The target is Protein yippee-like, from Saliceae.

Target sequence: MGRLFLVDLEGSSYSCKHCRTPLALKDDIISKYFCSRNSRAYLFYNVENVTFGPKEDRMMITGKHTVADIYCVVCGSILGWKYIYAYVKAHKYKEGWFVIERCKVLNPAGTPYEANQEVQVGQQTPNGQETWMAQEAQAGGGIDVDNA

Starting minibinder sequence: QKFSEKEKRILHKIFRIVKNSPDKDIKREIEELRKEHPDFDFTNKKLMNILRDVDPYLYKKVIKILQ

Here is the predicted structure of the unmutated complex.
Amino acid sequence: MGRLFLVDLEGSSYSCKHCRTPLALKDDIISKYFCSRNSRAYLFYNVENVTFGPKEDRMMITGKHTVADIYCVVCGSILGWKYIYAYVKAHKYKEGWFVIERCKVLNPAGTPYEANQEVQVGQQTPNGQETWMAQEAQAGGGIDVDNA
Amino acid sequence: QKFSEKEKRILHKIFRIVKNSPDKDIKREIEELRKEHPDFDFTNKKLMNILRDVDPYLYKKVIKILQ
Repeated sequence: MGRLFLVDLEGSSYSCKHCRTPLALKDDIISKYFCSRNSRAYLFYNVENVTFGPKEDRMMITGKHTVADIYCVVCGSILGWKYIYAYVKAHKYKEGWFVIERCKVLNPAGTPYEANQEVQVGQQTPNGQETWMAQEAQAGGGIDVDNA
Repeated sequence: QKFSEKEKRILHKIFRIVKNSPDKDIKREIEELRKEHPDFDFTNKKLMNILRDVDPYLYKKVIKILQ
């Protein structure tokens, strides 16, 4: 097995929950209001220190996409996916962006997210994307760690 | 319509502005960015459509600012 070279991230970053490998800069967050089938997820402009699974077509709430799953390069934990191709014209701006399930990472302060509740199947809506998060946030739920 | 790498970088800068700048500065900073890139059509309509899809909280904030 060859030597593993990690990209250093300059700034506050999210890191792998299992091995603390740096993955993504806080400043590269596009939105905190995504979800996967099983959890809340963050949309990032760029993610480092990952390997890619095979490219697969998936039918998402926002339409058909080609994605590749992403895994921590150090420990192999599955983290989320990268958008490779969007079949719906309105969603082509996502091509090249990454989704990371937040329960898979430590925040920039090194604190894990509470994974108390799994997100139900049917993740994003065409217009709201994170319905359960919007409802919780409107009810005045606690400020997550990124706001501190 | 495909998004070029340059367009994606500009869009990323827009997201950083709307997330991090004081509300009173956001409109000016977006206009300054548009002046820097006159060859790209980042209309308020296009931006609002993307924001609505990606972040409903930022969408609600920015629509009030850009009107």

All structures and binding effects described here are computed, not measured.

Should R to H at position 16 of the binder, with R to L at position 52, count as a gain in binding? No, the pair is predicted to lose binding. In the starting design, R16 on helix 1 forms a salt bridge with target D27, while R52 on helix 3 has no steady partner. The variant cannot be placed reliably, but a shorter, mostly uncharged histidine probably gives up that bridge. The starting design remains the template, the best design so far.

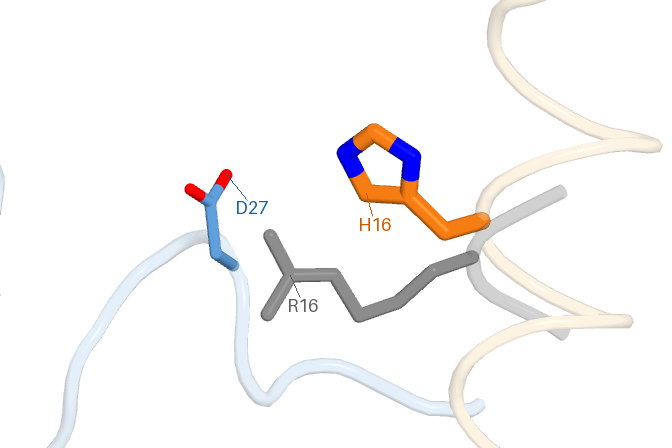
R to H at position 16 beside target D27, with the old side chain gray, the new one orange and the target blue. Here and below, any dashes link polar atoms that lie close in one sampled model; only those that persist from model to model count as bonds in the text.

With K to S at position 2 and H to F at position 12, would the binder hold the target more firmly? Yes, a firmer hold is predicted. In the opening loop, S2 gains a hydrogen bond to target E95 that K2 lacks. On helix 1, H12 hydrogen-bonds to target D28 and rests against Y45; F12 gives up the bond and lies against target D28, I30 and Y45. A nonpolar ring may suit that partly greasy patch, though either change could supply the gain. Both enter the template.

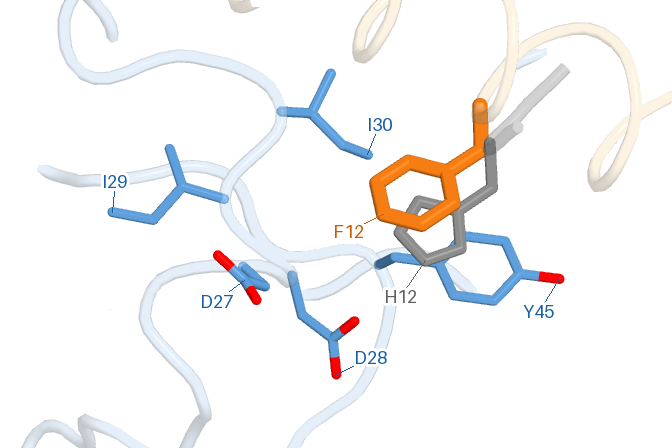
H to F at position 12, among target D28, I30 and Y45.

Does D to V at position 53, with Y to N at position 57, reduce affinity? Yes, computed affinity falls sharply. In the template, D53 on helix 3 touches target H91, and Y57 on helix 4 leans on target Y33. No dependable arrangement emerges for the variant, so the loss of ring-to-ring contact is only a plausible cause.

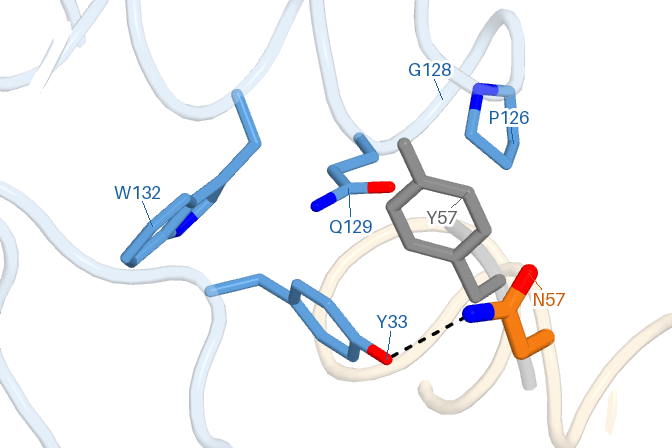
Y to N at position 57, near target Y33, Q129 and W132.

If only improvements are worth keeping, does D to W at position 53 with V to Y at position 54 qualify? It doesn't; predicted binding drops a long way. V54, at the end of helix 3, sits against target Y93 while its backbone hydrogen-bonds to target S31. The new contacts are uncertain, but two large rings may crowd this close approach between the chains.

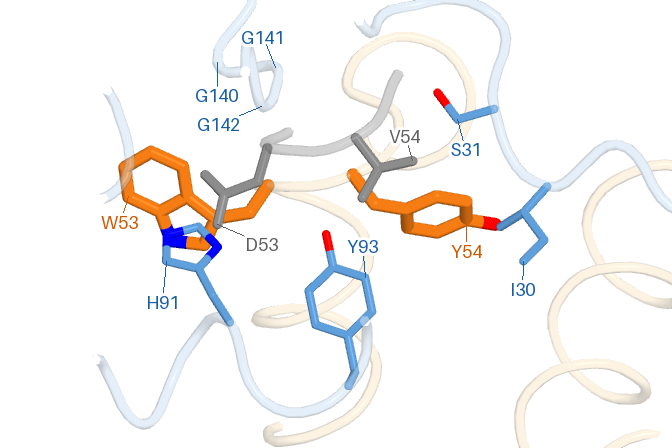
D to W at position 53 and V to Y at position 54, with target S31, H91 and Y93.

What is the predicted effect on binding of R to E at position 52 with D to F at position 53? Negligible. Position 52 stays free of lasting contacts, and F53 touches target H91 as D53 does. Binder F15 also reaches target W97, with no clear benefit. Position 53 evidently has room for a ring, which casts more suspicion on Y54 in the previous step. The template is unchanged.

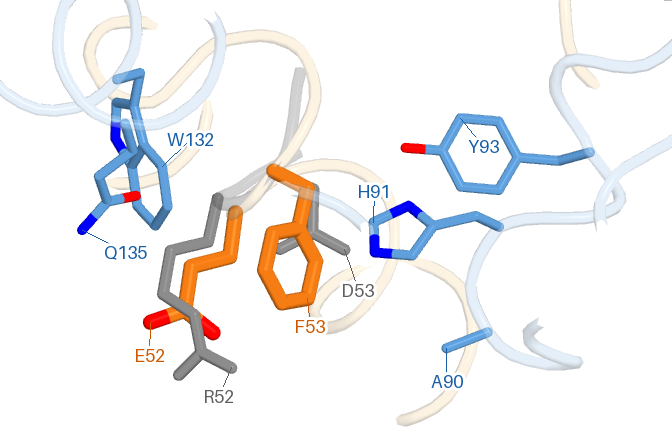
R to E at position 52 and D to F at position 53, near target H91 and Y93.

How does S to K at position 2, with D to E at position 53, affect binding? Unfavourably: modelled binding suffers. Restoring the lysine removes the hydrogen bond to target E95 and leaves only a glancing contact with the like-charged target K92. E53 exchanges contact with target H91 for a hydrogen bond to target Y93. The result hints that S2 is useful, although this step does not isolate it.

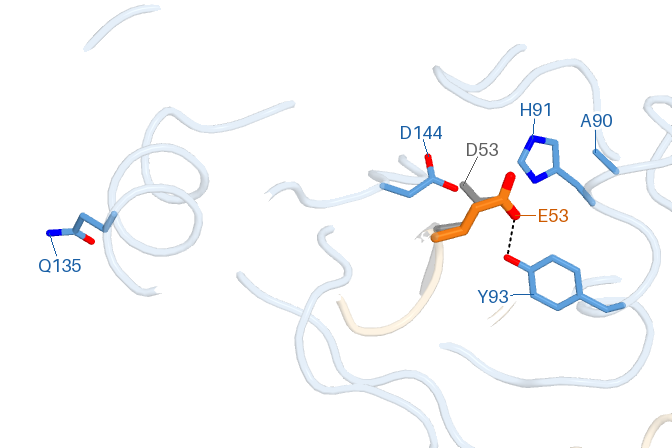
D to E at position 53, beside target H91 and Y93.

Is F to L at position 3, with R to Y at position 9, a gain-of-binding variant? No, it is expected to lose binding. F3 in the opening loop spans target K92 and Y93, whereas L3 keeps only Y93. On helix 1, Y9 settles against target Y45, which R9 merely grazes. The binder also shifts, losing hydrogen bonds to target I29 and S31 and contact with H91. Either change might be what unseats it.

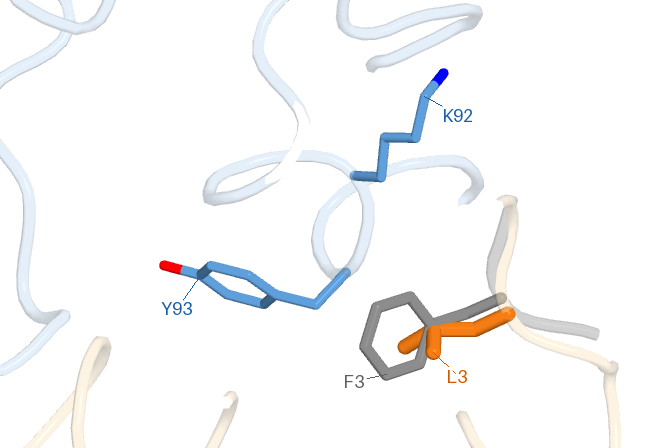
F to L at position 3, with target K92 and Y93.

Would K to D at position 19 and V to F at position 54 give a firmer grip? No, the predicted grip is far weaker. K19 on helix 1 donates a hydrogen bond to the backbone of target I29, which a charged aspartate side chain cannot do. F54 again puts a ring where compact valine fits near target S31 and Y93. Both explanations are tentative, since the variant's placement is unresolved.

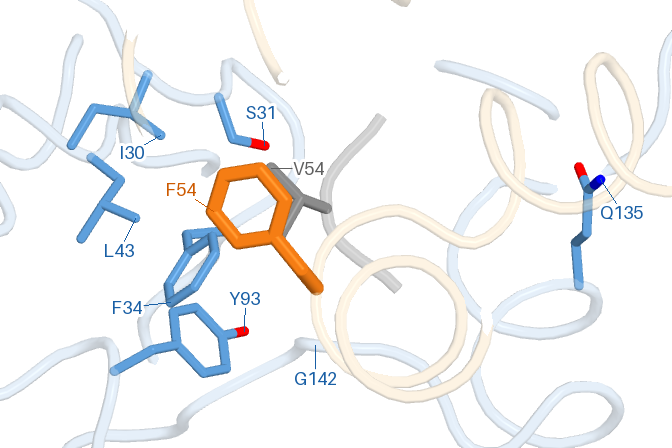
V to F at position 54, among target S31, F34, L43 and Y93.

Does F to Y at position 3, with R to K at position 16, lower affinity? No, predicted affinity rises greatly. Y3 covers target K92 and Y93 just as F3 does, while K16 replaces the salt bridge to target D27 with a hydrogen bond to that residue's backbone. The ring and the positive charge are both preserved, and these modest contact differences do not explain so large a gain. Both changes join the template.

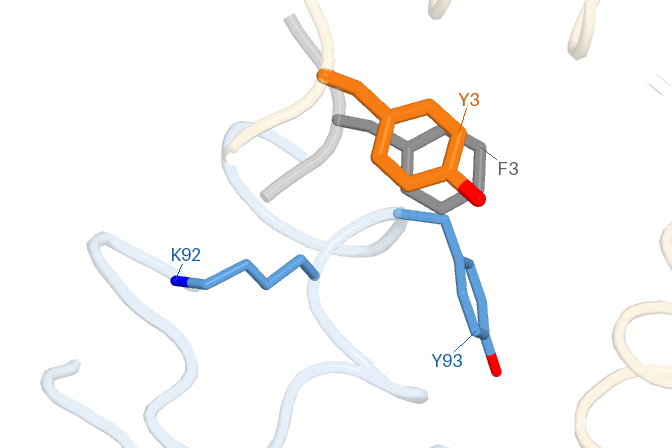
F to Y at position 3, with target K92 and Y93.

Does K to R at position 19, with D to Q at position 55, qualify as an improvement? It doesn't; computed binding goes down. R19 keeps the hydrogen bond to the backbone of target I29 and also reaches that of D27. D55, in the loop between helices 3 and 4, hydrogen-bonds to target S31 and nestles against S31 and Y33. The longer Q55 bonds to the backbone of target I30 instead, possibly a poor exchange.

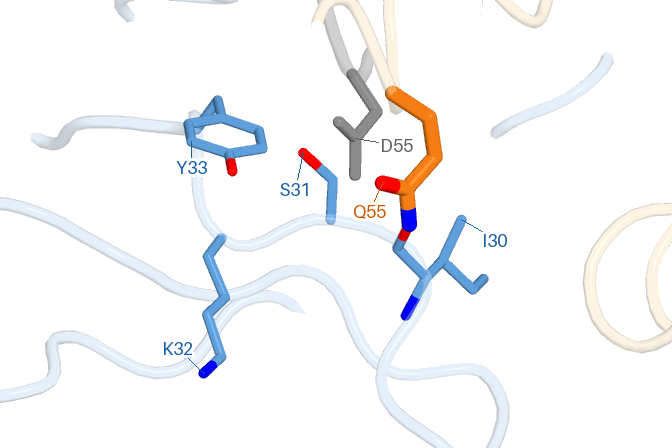
D to Q at position 55, beside target I30, S31 and Y33.

Which word sums up predicted binding after Y to D at position 57 and K to M at position 60? Decline. Y57 lies against target Y33 and Q129; D57 still touches Y33, and hydrogen-bonds to it, but leaves Q129. Nearby, binder D55 loses target S31 and binder V54 loses target F34. Position 60 on helix 4 makes no steady contact either way, so removing the ring is the likelier cause.

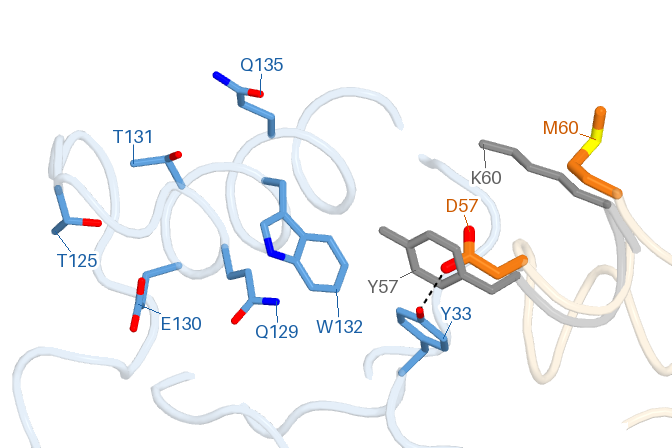
Y to D at position 57 and K to M at position 60, near target Y33, Q129 and W132.

What is the effect of L to D at position 11 with Y to Q at position 57? Very unfavourable: predicted binding suffers badly. L11 on helix 1 rests on target Y93 and W97, and Y57 on target Y33 and Q129, but neither replacement finds a lasting partner. The binder moves, and its S2 and Y3 lose their contacts too. A carboxylate is costly to bury against aromatic rings, which probably compounds the loss of the tyrosine.

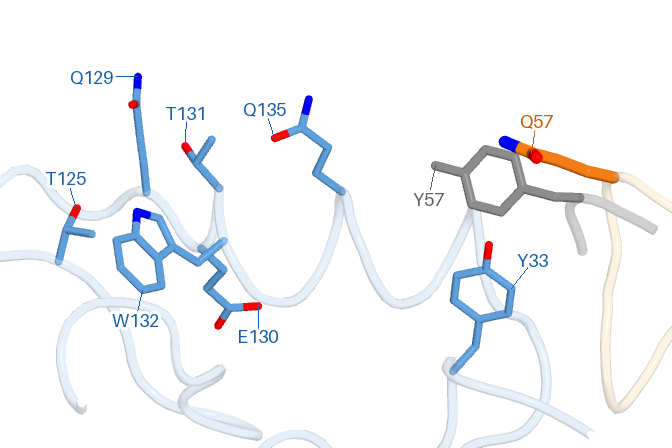
Y to Q at position 57, near target Y33, Q129 and W132.

Should I to W at position 50, with D to T at position 55, be considered a gain? No, a large loss of binding is predicted. I50 on helix 3 meets target Y93, and D55 holds target S31 and Y33. Tryptophan may be too bulky, and threonine may fail to stand in for aspartate, but there is no trustworthy model of this complex to settle it.

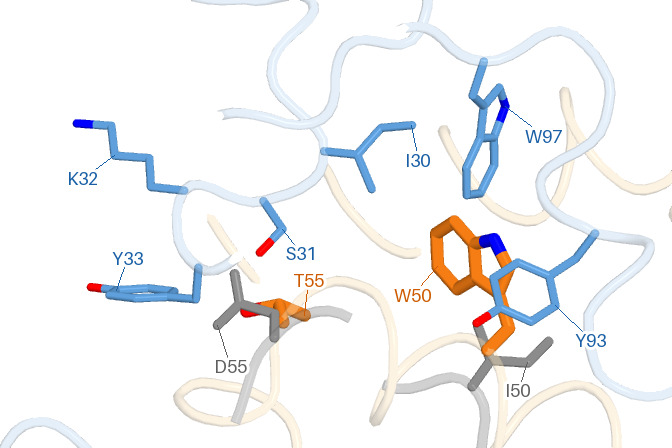
I to W at position 50 and D to T at position 55, overlaid on the template's pose, with target S31, Y33, Y93 and W97.

With F to M at position 15 and D to T at position 55, would the binder hold on more firmly? No, much less firmly, by prediction. F15 on helix 1 presses against target I30, whereas flexible M15 makes no stable contact. T55 gives up target S31 and Y33 and only brushes I30, and binder K19 loses its bond to target I29. The hold along this whole target loop seems to loosen, though the blame cannot be divided.

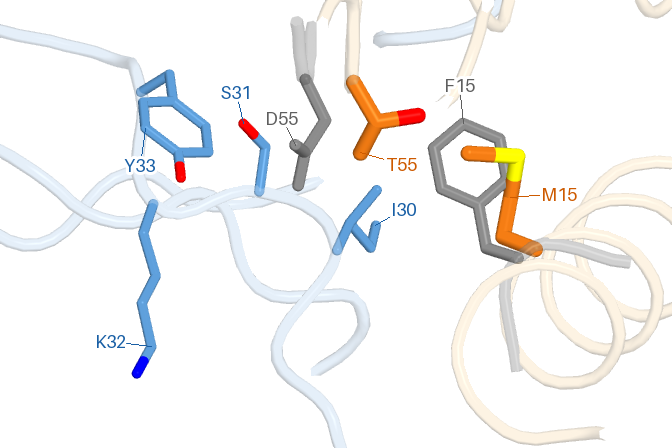
F to M at position 15 and D to T at position 55, with target I30, S31 and Y33.

Does K to R at position 19, with I to L at position 30 of the binder, reduce affinity? No, modelled affinity increases. K19 bonds to the backbone of target I29, while the broader tip of R19 reaches the backbones of target I29 and I30. Binder F15 gains contact with target W97, and binder D53 a hydrogen bond to target Y93. Position 30, on binder helix 2, has no steady target contact before or after, though it could act through the fold. Both changes pass into the template.

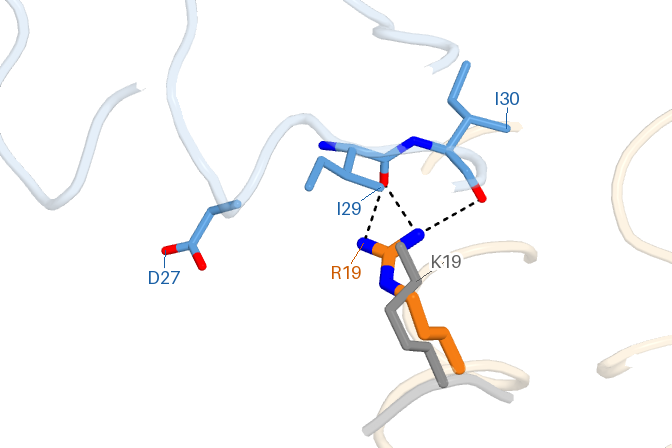
K to R at position 19, beside target D27, I29 and I30.

If only better binding earns a place, does D to E at position 25 with D to Q at position 55 qualify? It doesn't; expected binding falls steeply. Position 25 on helix 2 engages the target in neither form. Q55 again trades target S31 and Y33 for the backbone of I30, and binder V54 loses target L43. This suggests that glutamine, more than R19, accounts for the earlier decline when those two arrive together.

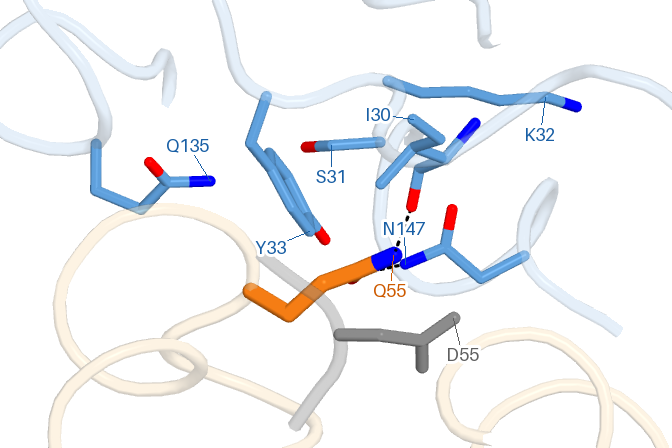
D to Q at position 55, with target I30, S31, K32 and Y33.

What is predicted for binding after S to T at position 4 and Y to D at position 57? Decline. Neither residue at loop position 4 has a steady partner. In this template, Y57 lies against target Y33 and T131 and hydrogen-bonds to T131, while D57 offers only a hydrogen bond to Y33. Binder P56 comes against target Y33, but binder D53 and D55 lose their hydrogen bonds, so the tyrosine may also steady its neighbours.

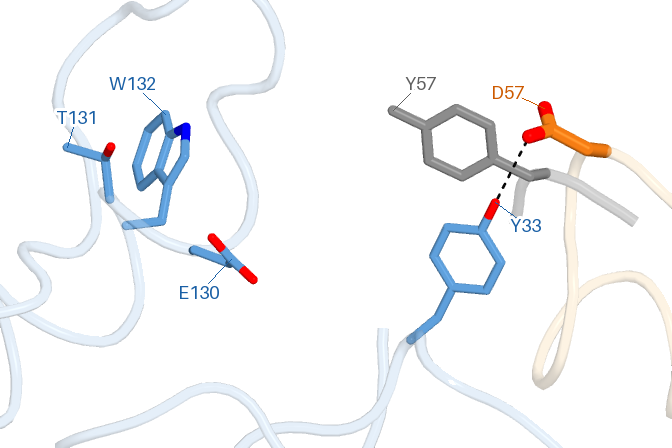
Y to D at position 57, near target Y33, T131 and W132.

How does R to K at position 52, with Y to D at position 57, affect binding? Unfavourably: computed binding weakens. Neither R52 nor K52 holds the target, and D57 again replaces the ring's contacts with a hydrogen bond to target Y33. The same neighbouring bonds disappear, as does the contact of binder V54 with target L43. A decline alongside three different companion changes points to D57 as the cause.

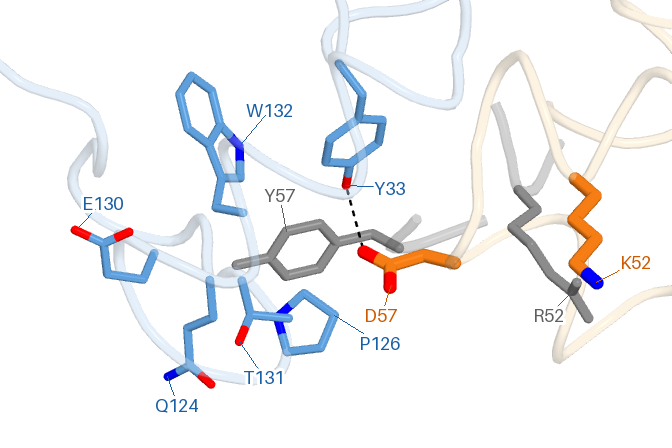
R to K at position 52 and Y to D at position 57, with target Y33, T131 and W132.

Does I to V at position 10, with D to Q at position 55, count as a gain in binding? No, the predicted loss is large. Position 10 on helix 1 has no lasting target contact with either side chain. Q55 once more leaves target S31 and Y33 for the backbone of I30. Binder V54 trades target L43 for I30, and binder P56 loses target W132. Glutamine's extra length or missing charge seems to disturb the fit around this turn.

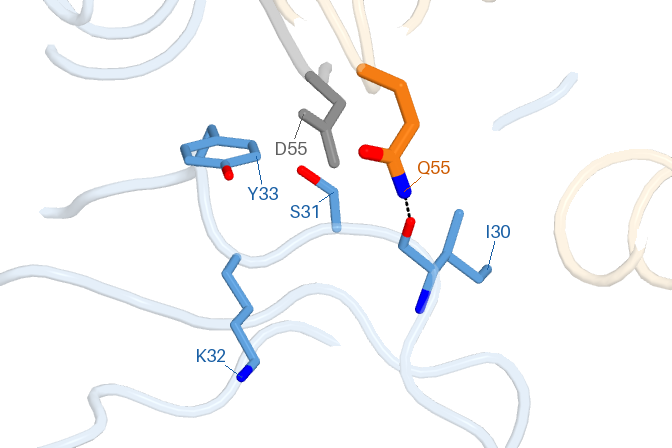
D to Q at position 55, alongside target I30, S31 and Y33.

The best design overall is the last template, predicted to bind far better than the start. It carries K to S at position 2, F to Y at position 3, H to F at position 12, R to K at position 16, K to R at position 19 and I to L at position 30.

Final sequence: QSYSEKEKRILFKIFKIVRNSPDKDIKRELEELRKEHPDFDFTNKKLMNILRDVDPYLYKKVIKILQ

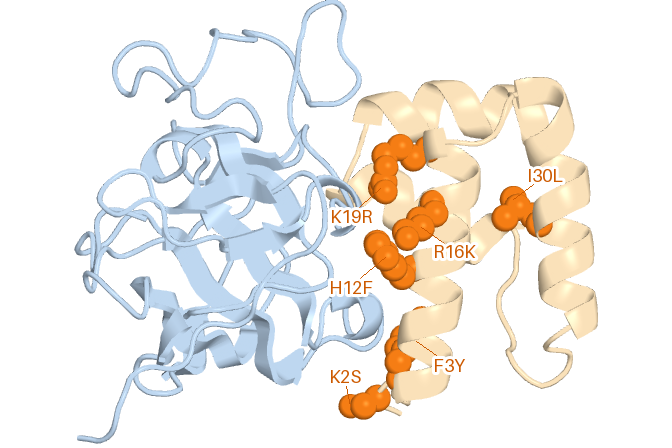
The final complex, with the target pale blue, the binder pale orange and side chains that differ from the start as orange spheres.

For this target, the predictions favor a nonpolar face on binder helix 1: L11 against target Y93 and W97, F12 against target I30 and Y45, and F15 against target I30 and W97. Hydrogen-bond donors flank that face, with S2 and K8 reaching target E95 and R19 reaching the backbone of target I29 and I30. They also favor a ring at position 3, over target K92 and Y93, best as tyrosine together with K16. Every retained change arrives in a pair, so none earns sole credit.

Farther along the binder, the predictions favor aliphatic I50 and compact V54 against target Y93, a short aspartate at position 55 for target S31 and Y33, and tyrosine at position 57 for target Y33 and T131. Binder P56 and K60 rest against target W132, while positions 52 and 53 appear more tolerant. The predictions argue against rings at positions 50 and 54, glutamine or threonine at 55, small polar residues at 57, acids at 11 and 19, and removal of the rings at 3 and 15, with the most consistent evidence at positions 54, 55 and 57.